# Fitting a nanobody to limonene-1,2-epoxide hydrolase

A phenylalanine on one helix of limonene-1,2-epoxide hydrolase, from Pseudomonadota, sat where two loops of our starting nanobody converged. CDR2 packed against it, while CDR3 both packed on it and hydrogen-bonded to its backbone.

Target sequence: MTNIPAVRAFCEAWTSRDAEKIAALMTEDCFYHNVPMEPVVGRPAITQFIRGFLGDAQTVDFEILSIAEAEDGTVLTERVDHFDYGGRRVALPVMGSFKLKDGLVARWLDYFDMAPFAGAAAE

Starting nanobody: QVQLQESGGGLVQAGGSLRVSCAASGRGFGGYTMAWFRQAPGKEREFLAAMARFGVSEYGDSVRGRFTISRDYAKNSVDLQLDGLRPEDTAVYYCAASRNLRLDTDESEFDYWGQGTQVTVSS

In silico complex, binder last:
Amino acid sequence: MTNIPAVRAFCEAWTSRDAEKIAALMTEDCFYHNVPMEPVVGRPAITQFIRGFLGDAQTVDFEILSIAEAEDGTVLTERVDHFDYGGRRVALPVMGSFKLKDGLVARWLDYFDMAPFAGAAAE
Amino acid sequence: QVQLQESGGGLVQAGGSLRVSCAASGRGFGGYTMAWFRQAPGKEREFLAAMARFGVSEYGDSVRGRFTISRDYAKNSVDLQLDGLRPEDTAVYYCAASRNLRLDTDESEFDYWGQGTQVTVSS
């Protein structure tokens, strides 16, 4: 199992909140899909998406609860993704699927429930 | 601090369509719920549509099925597609942002407002 360390490093790179640094760990033609949303394809588009999506987040922490590598090298993660916007906090349970090419993320799918964002209230 | 700027308003015949856009200055809208409201002369401000993080959305009853909100994180923009326009849709259309991370439709929960863009629907 050789792809898990790359995915751990990728998730940790989000702590930097640096869209260029994060995207540098992805292939040029990477497919990034937050499954309830539209996919984003290619490193330039993904960089712009990450920058806008992060906004003015003060901290980001992708907390890996479980991680496994399938027989074809696909890495699966159970995570809680934490964002802090000046005390306004998101803690999003996510199941992620990562395909790698030459140590870089080539396809990243995140599955999550949008119900926590329906209706009024902050965490 | 965010500054919001609406565009795309104008004069259109009944049955026609317009797309109004809201652009944000600054670091992007990742930490905000975005919404559109309108106000006709002599009327109270009316909720039209909102979109929270990850695309969770809600519509006012008077526009459900005719108006569509969309959000582009890469461009830091939120658009409202206005279809099937009627003379009673004539109003100033306002973009707003709330610091609530969950979806919110109450205008008192929105901290930032644009200057508005006029939409006039002729019979």

All structures and binding changes here came from a computer model, and none was measured. Numbering is sequential along each chain, with no antibody scheme applied.

That phenylalanine was the target's F117, part of a greasy patch with M37, F53, L92, F112 and M114. Nearby lay strand residues Y85 and R88. A script made each mutant from the best design so far, called the parent, and every change was in the nanobody.

## Y32N, L101I and R102F

In CDR1, Y32 grazed the target's D56. In CDR3, L101 lay on the target's Y85 and R88 to V90, while R102 packed on F117 and A120 and hydrogen-bonded to the A118 backbone.

Predicted affinity fell sharply relative to the parent, and no reliable pose emerged. Phenylalanine cannot make arginine's side-chain hydrogen bond, which may have mattered, but any of the changes could have been responsible.

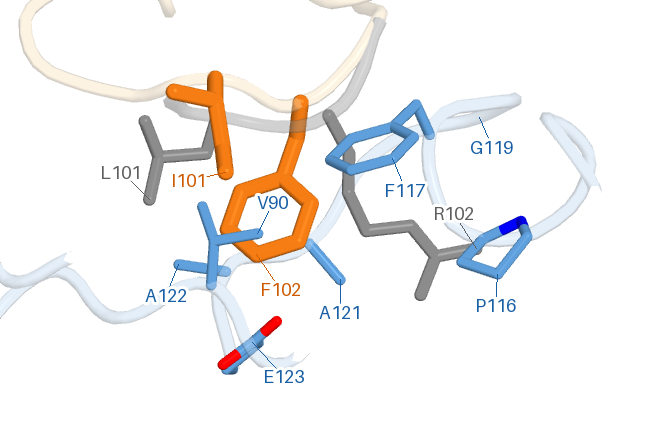
R102F and L101I overlaid on the parent's pose near the target's V90 and F117, with old side chains gray, new ones orange and target residues blue. The close-ups each come from a single predicted structure, whose polar contacts are dashed; the text counts only contacts that most of the models share.

## R53I and G55E

In CDR2, R53 packed on the target's F53, Y85 and F117 and hydrogen-bonded to Y85. Nanobody G55 had no lasting contact.

The predicted effect was stronger binding, and this mutant became the parent. I53 kept the same aromatic neighbors without the hydrogen bond, E55 reached the target's M37, and nanobody F54 picked up V90. Isoleucine plausibly suited those rings better than a charged group did, though the changes were not tested separately.

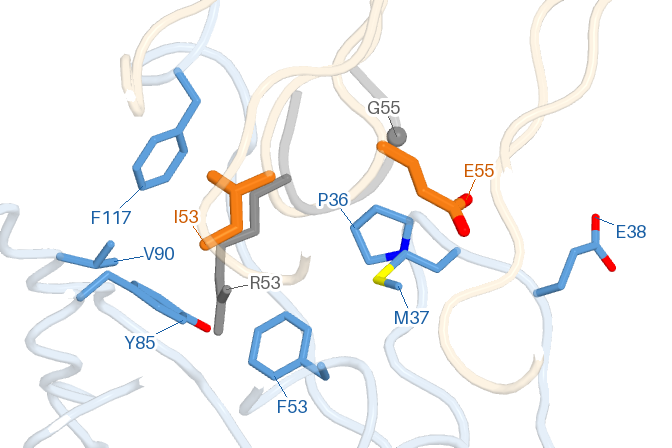
R53I and G55E beside the target's M37, F53, Y85 and F117.

## A52N, E55G and T105S

Nanobody A52 brushed the target's F117, E55 rested on M37, and T105 in CDR3 made no steady contact.

In simulations, this mutant was predicted to bind far less favorably than the parent and found no dependable pose. A polar asparagine beside F117 and the loss of the glutamate were both possible causes.

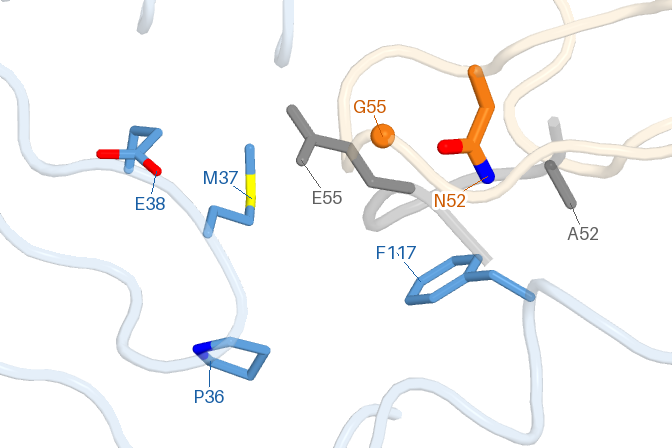
E55G and A52N near the target's M37 and F117.

## G31Y, V56W and R99E

Nanobody G31 and R99 each made a backbone hydrogen bond with the target's R88, and R99 also put its positive charge close to that arginine. V56 in CDR2 packed on the target's M114, F117 and A118.

Predicted affinity dropped steeply. Y31 packed on Y85 but lost the bond to R88, and W56 traded F117 for A115. Framework residue Y73 also came off the target's G52 and F53. E99 removed the like-charge pairing without forming a salt bridge. The bulky new rings may have pushed the nanobody out of its seat.

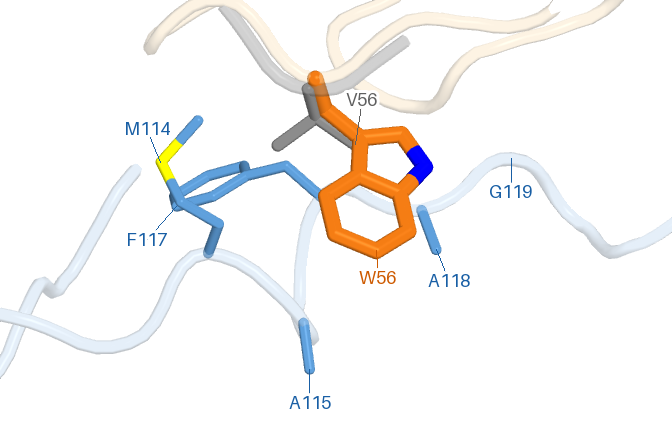
V56W against the target's M114, A115, F117 and A118.

## I53W, R102L and L103N

Nanobody I53 sat among the target's F53, Y85 and F117. R102 now only skimmed the stretch around P116 to A120, while L103 packed on A118 and shared a backbone hydrogen bond with F117.

Binding was expected to be much weaker, and the model could not place the mutant with confidence. Tryptophan may have been too large for position 53, or CDR3 may have missed its original side chains.

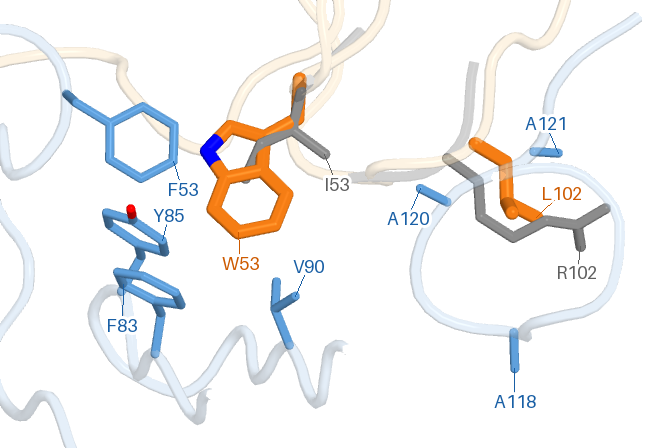
I53W and R102L with the target's F53, Y85, A118 and A120.

## G30S and E55R

G30 in CDR1 lightly touched the target's G52, F53 and Y85, and nanobody E55 packed on M37.

The modelled complex was far less favorable than the parent's. S30 hydrogen-bonded to the target's D56 and packed on Y85, but nanobody R27 lost D56. R55 left M37 and merely grazed F49. The new hydrogen bonds apparently did not make up for those losses or for the charge reversal.

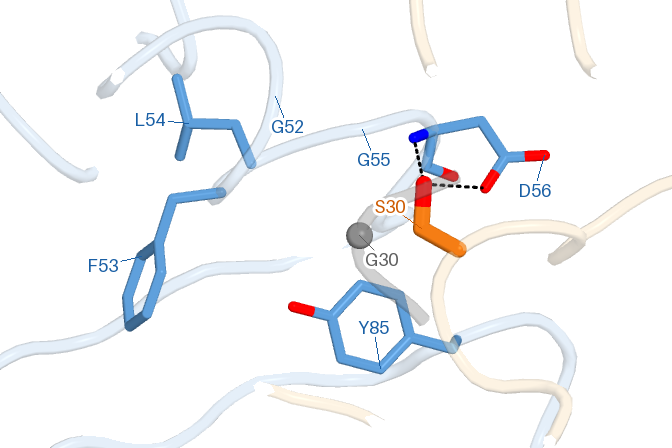
G30S beside the target's G52, F53, D56 and Y85.

## E55G, V56G and F110Y

Nanobody E55 and V56 together covered the target's M37, M114, F117 and A118. F110 in CDR3 had no regular partner.

Predicted affinity decreased. Both glycines only brushed M114, Y110 stayed out of steady contact, and I53 lost the target's F53 and F117. There were gains, including a salt bridge from nanobody R27 to D56, but stripping side chains from CDR2 probably cost more by thinning its packing and loosening the loop.

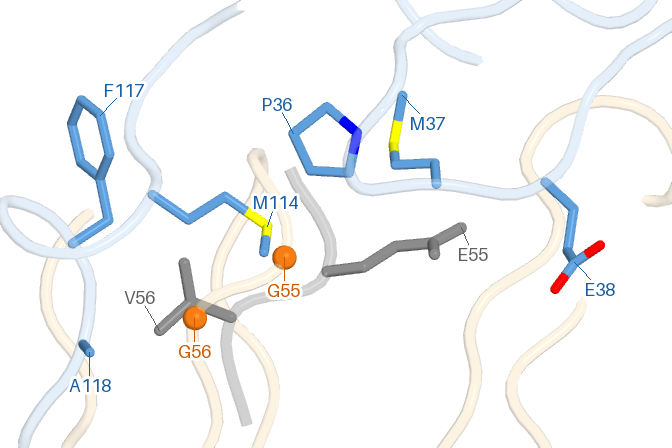
V56G and E55G near the target's M37, M114, F117 and A118.

## G31A and F54I

Nanobody G31 bonded through its backbone to the target's R88. F54 in CDR2 nestled among the target's M37, F53, V90, L92, F112, M114 and F117.

The expected result was much weaker binding, with no trustworthy pose. Isoleucine may have underfilled the pocket that held the ring. Alanine could also have disturbed a backbone shape that glycine allowed.

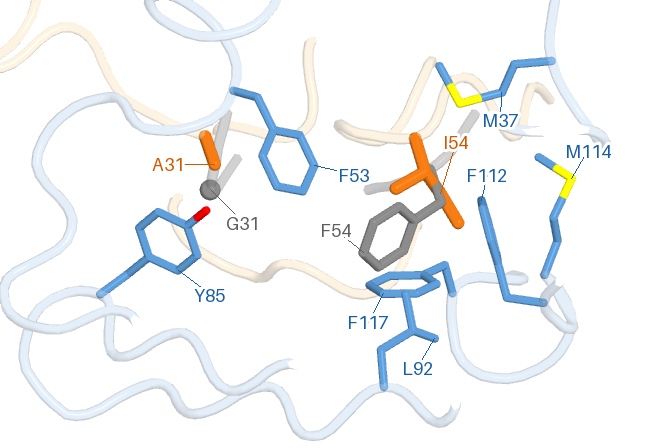
F54I and G31A with the target's M37, F53, Y85, L92, F112 and F117.

## R99Q, R102M and L103Q

These changes all fell in CDR3. R99 lay against the target's R88, R102 skimmed the region around F117, and L103 held F117 by its backbone and packed on A118.

In simulations, the mutant was computed to bind less favorably. Q99 kept the packing and backbone bond at R88 without the repulsion, and M102 packed on G119. Q103, however, lost the bond to F117 and made only glancing contacts, suggesting that leucine had helped hold the loop in place.

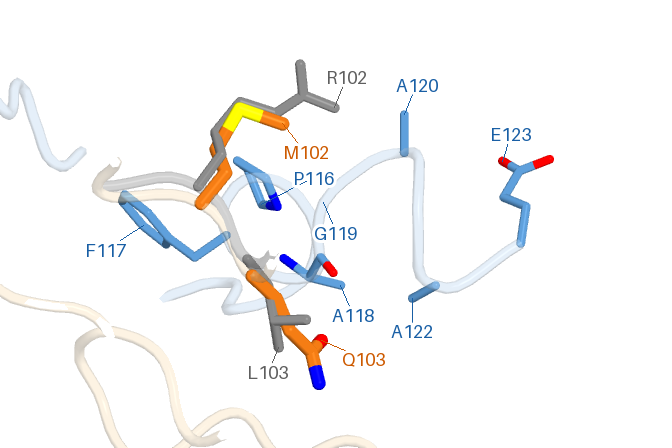
R102M and L103Q along the target's P116 to A120.

## G30Y, F54D and E55L

Nanobody G30 sat lightly by the target's G52, F53 and Y85. F54 occupied the hydrophobic pocket, with E55 next door on M37.

Predicted affinity was far below the parent's, and the pose was uncertain. Burying an aspartate among oily side chains is generally costly, making F54D the natural suspect, although it was not tested alone.

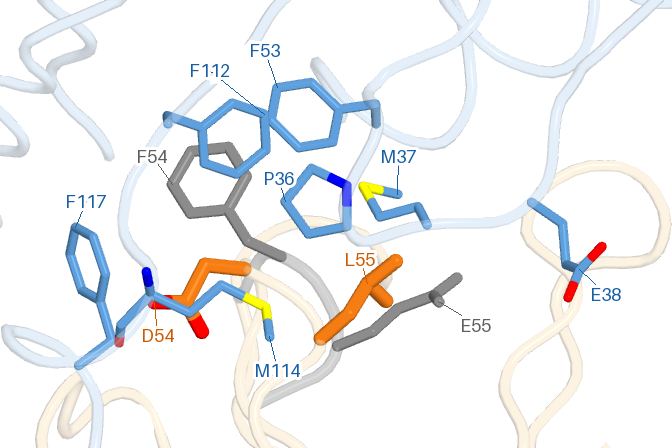
F54D and E55L laid onto the parent's pose, by the target's M37, F53, F112 and F117.

## R27N, F29S and F54Y

In CDR1, R27 packed on the target's D56 and F29 grazed G52. Nanobody F54 was still in its pocket.

Binding was expected to get stronger, and this mutant took over as the parent. N27 hydrogen-bonded to the target's D56 and packed on its G55, while S29 still grazed G52. Y54 stayed in the pocket but gave up V90 and M114, and framework contacts with the target's Q48 and F53 lapsed. The new hydrogen bond may have helped, but the contacts did not clearly explain the gain.

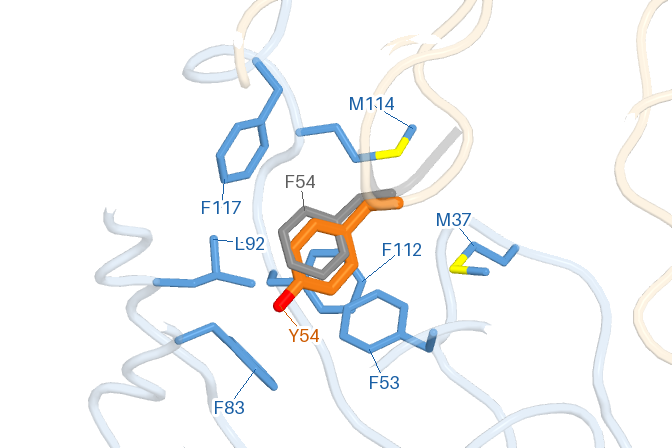
F54Y among the target's M37, F53, L92, F112 and F117.

## G30V and Y54F

In the new parent, G30 shared a backbone hydrogen bond with the target's G52. Nanobody Y54 packed on the target's M37, F53, L92, F112 and F117.

This mutant was modelled as binding far less favorably, without a convincing pose. Phenylalanine had fitted the pocket before, so valine may have strained CDR1 in this setting, but no contacts could confirm that.

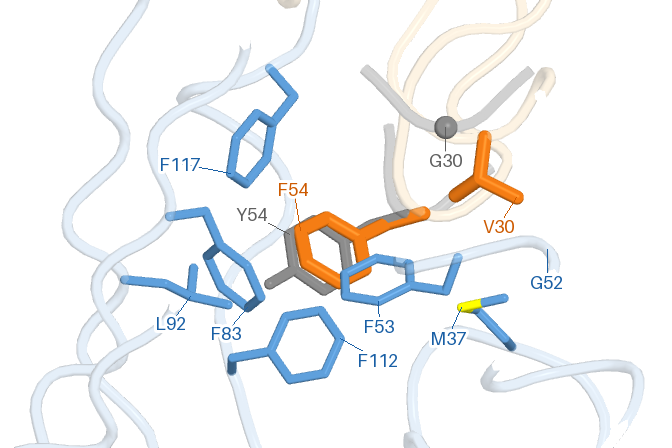
Y54F and G30V with the target's M37, G52, F53, F112 and F117.

## Y32P, I53F and Y54L

Nanobody Y32 made no steady contact. I53 packed on the target's F53, Y85 and F117, and Y54 filled the adjoining pocket.

Predicted affinity decreased greatly. The nanobody's new F53 added the target's F83 and V90, while L54 lost M37. P32 found no partner, and CDR1 lost both N27's hold on the target's G55 and D56 and G31's bond to R88. Proline may have bent that loop away, and leucine may have filled the pocket less well.

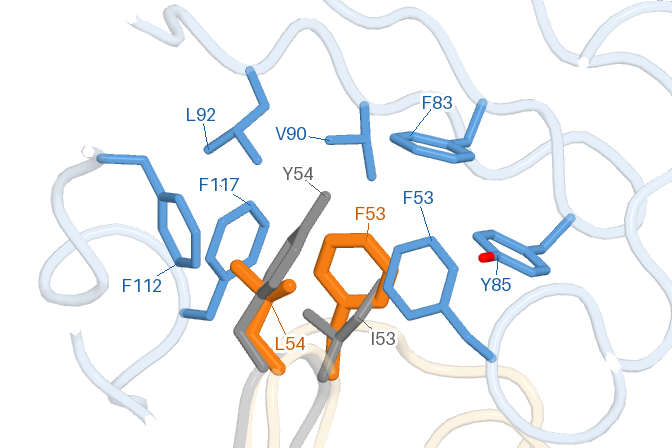
Y54L and I53F among the target's F53, F83, Y85, L92 and F117.

## N27R and G30V

Nanobody N27 packed on the target's G55 and hydrogen-bonded to D56, while G30 bonded to the G52 backbone.

The predicted effect was a large loss of binding, and no firm pose was found. Both changes affected CDR1 hydrogen-bond sites, and disturbing them together may have unsettled the loop.

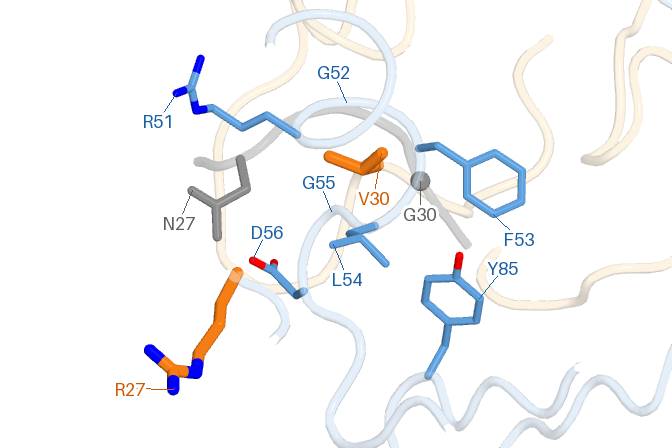
N27R and G30V overlaid on the parent's pose, near the target's G52, G55 and D56.

## G30V, Y54F and D104S

Nanobody G30 bonded to the target's G52 backbone, and Y54 sat in the pocket. D104 in CDR3 had no steady contact.

In simulations, this mutant was predicted to bind more favorably, and it became the parent. V30 packed on the target's F53 and Y85, F54 regained V90, Y32 reached R88, and the framework recovered the target's Q48 and F53. N27 lost its hydrogen bond to D56, and R99 lost both its backbone bond and its charge clash with R88.

Only D104S separated this mutant from the earlier G30V and Y54F pair, so it made the difference in this background. Yet S104 had no steady contact either. An indirect effect on loop shape or charge was possible, but the contacts left it unexplained.

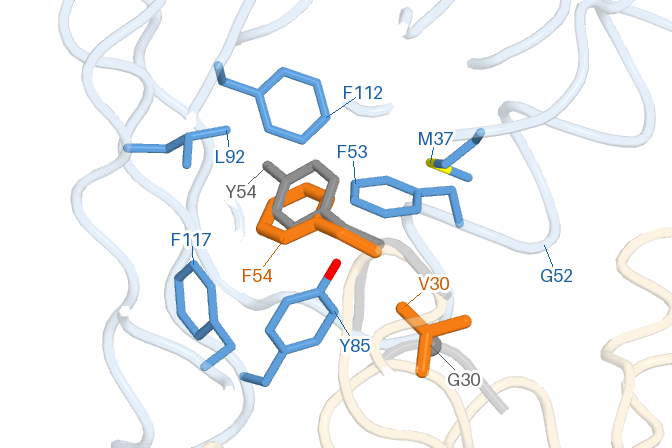
Y54F and G30V beside the target's M37, F53, Y85, L92 and F117.

## What this target wants

That last mutant was the best overall, with a confidently modelled interface and predicted binding far stronger than the start's. It carried R27N, F29S, G30V, R53I, G55E and D104S.

Final nanobody: QVQLQESGGGLVQAGGSLRVSCAASGNGSVGYTMAWFRQAPGKEREFLAAMAIFEVSEYGDSVRGRFTISRDYAKNSVDLQLDGLRPEDTAVYYCAASRNLRLSTDESEFDYWGQGTQVTVSS

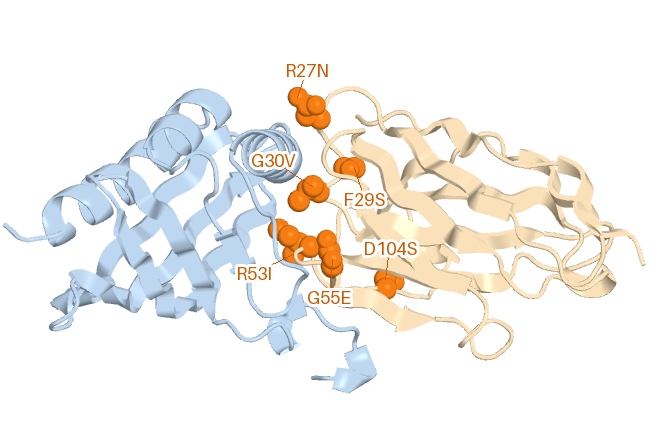
The final complex, with the target pale blue, the nanobody pale orange and side chains that differ from the start as orange spheres.

Since changes always came in groups, most single-position lessons are inferences. The predictions favored a CDR2 built around phenylalanine or tyrosine at 54, in the target's pocket lined by M37, F53, L92, F112 and F117. Around it, they favored isoleucine at 53 among the aromatic rings, glutamate at 55 on M37, and a compact valine at 56.

The best design also kept nanobody G31 bonded to the target's R88, L101 on the strand, R102 and L103 bonded to the backbone from F117 to G119, and framework Y73 and A74 on the helix from Q48 to F53. Valine at 30 was favored only alongside serine at 104.

The predictions went against mutants with a non-aromatic residue at 54, large rings at 53 or 56, a replacement for glycine at 31, or a polar side chain at 103. Extra hydrogen bonds or a salt bridge were not enough when CDR2 packing was lost.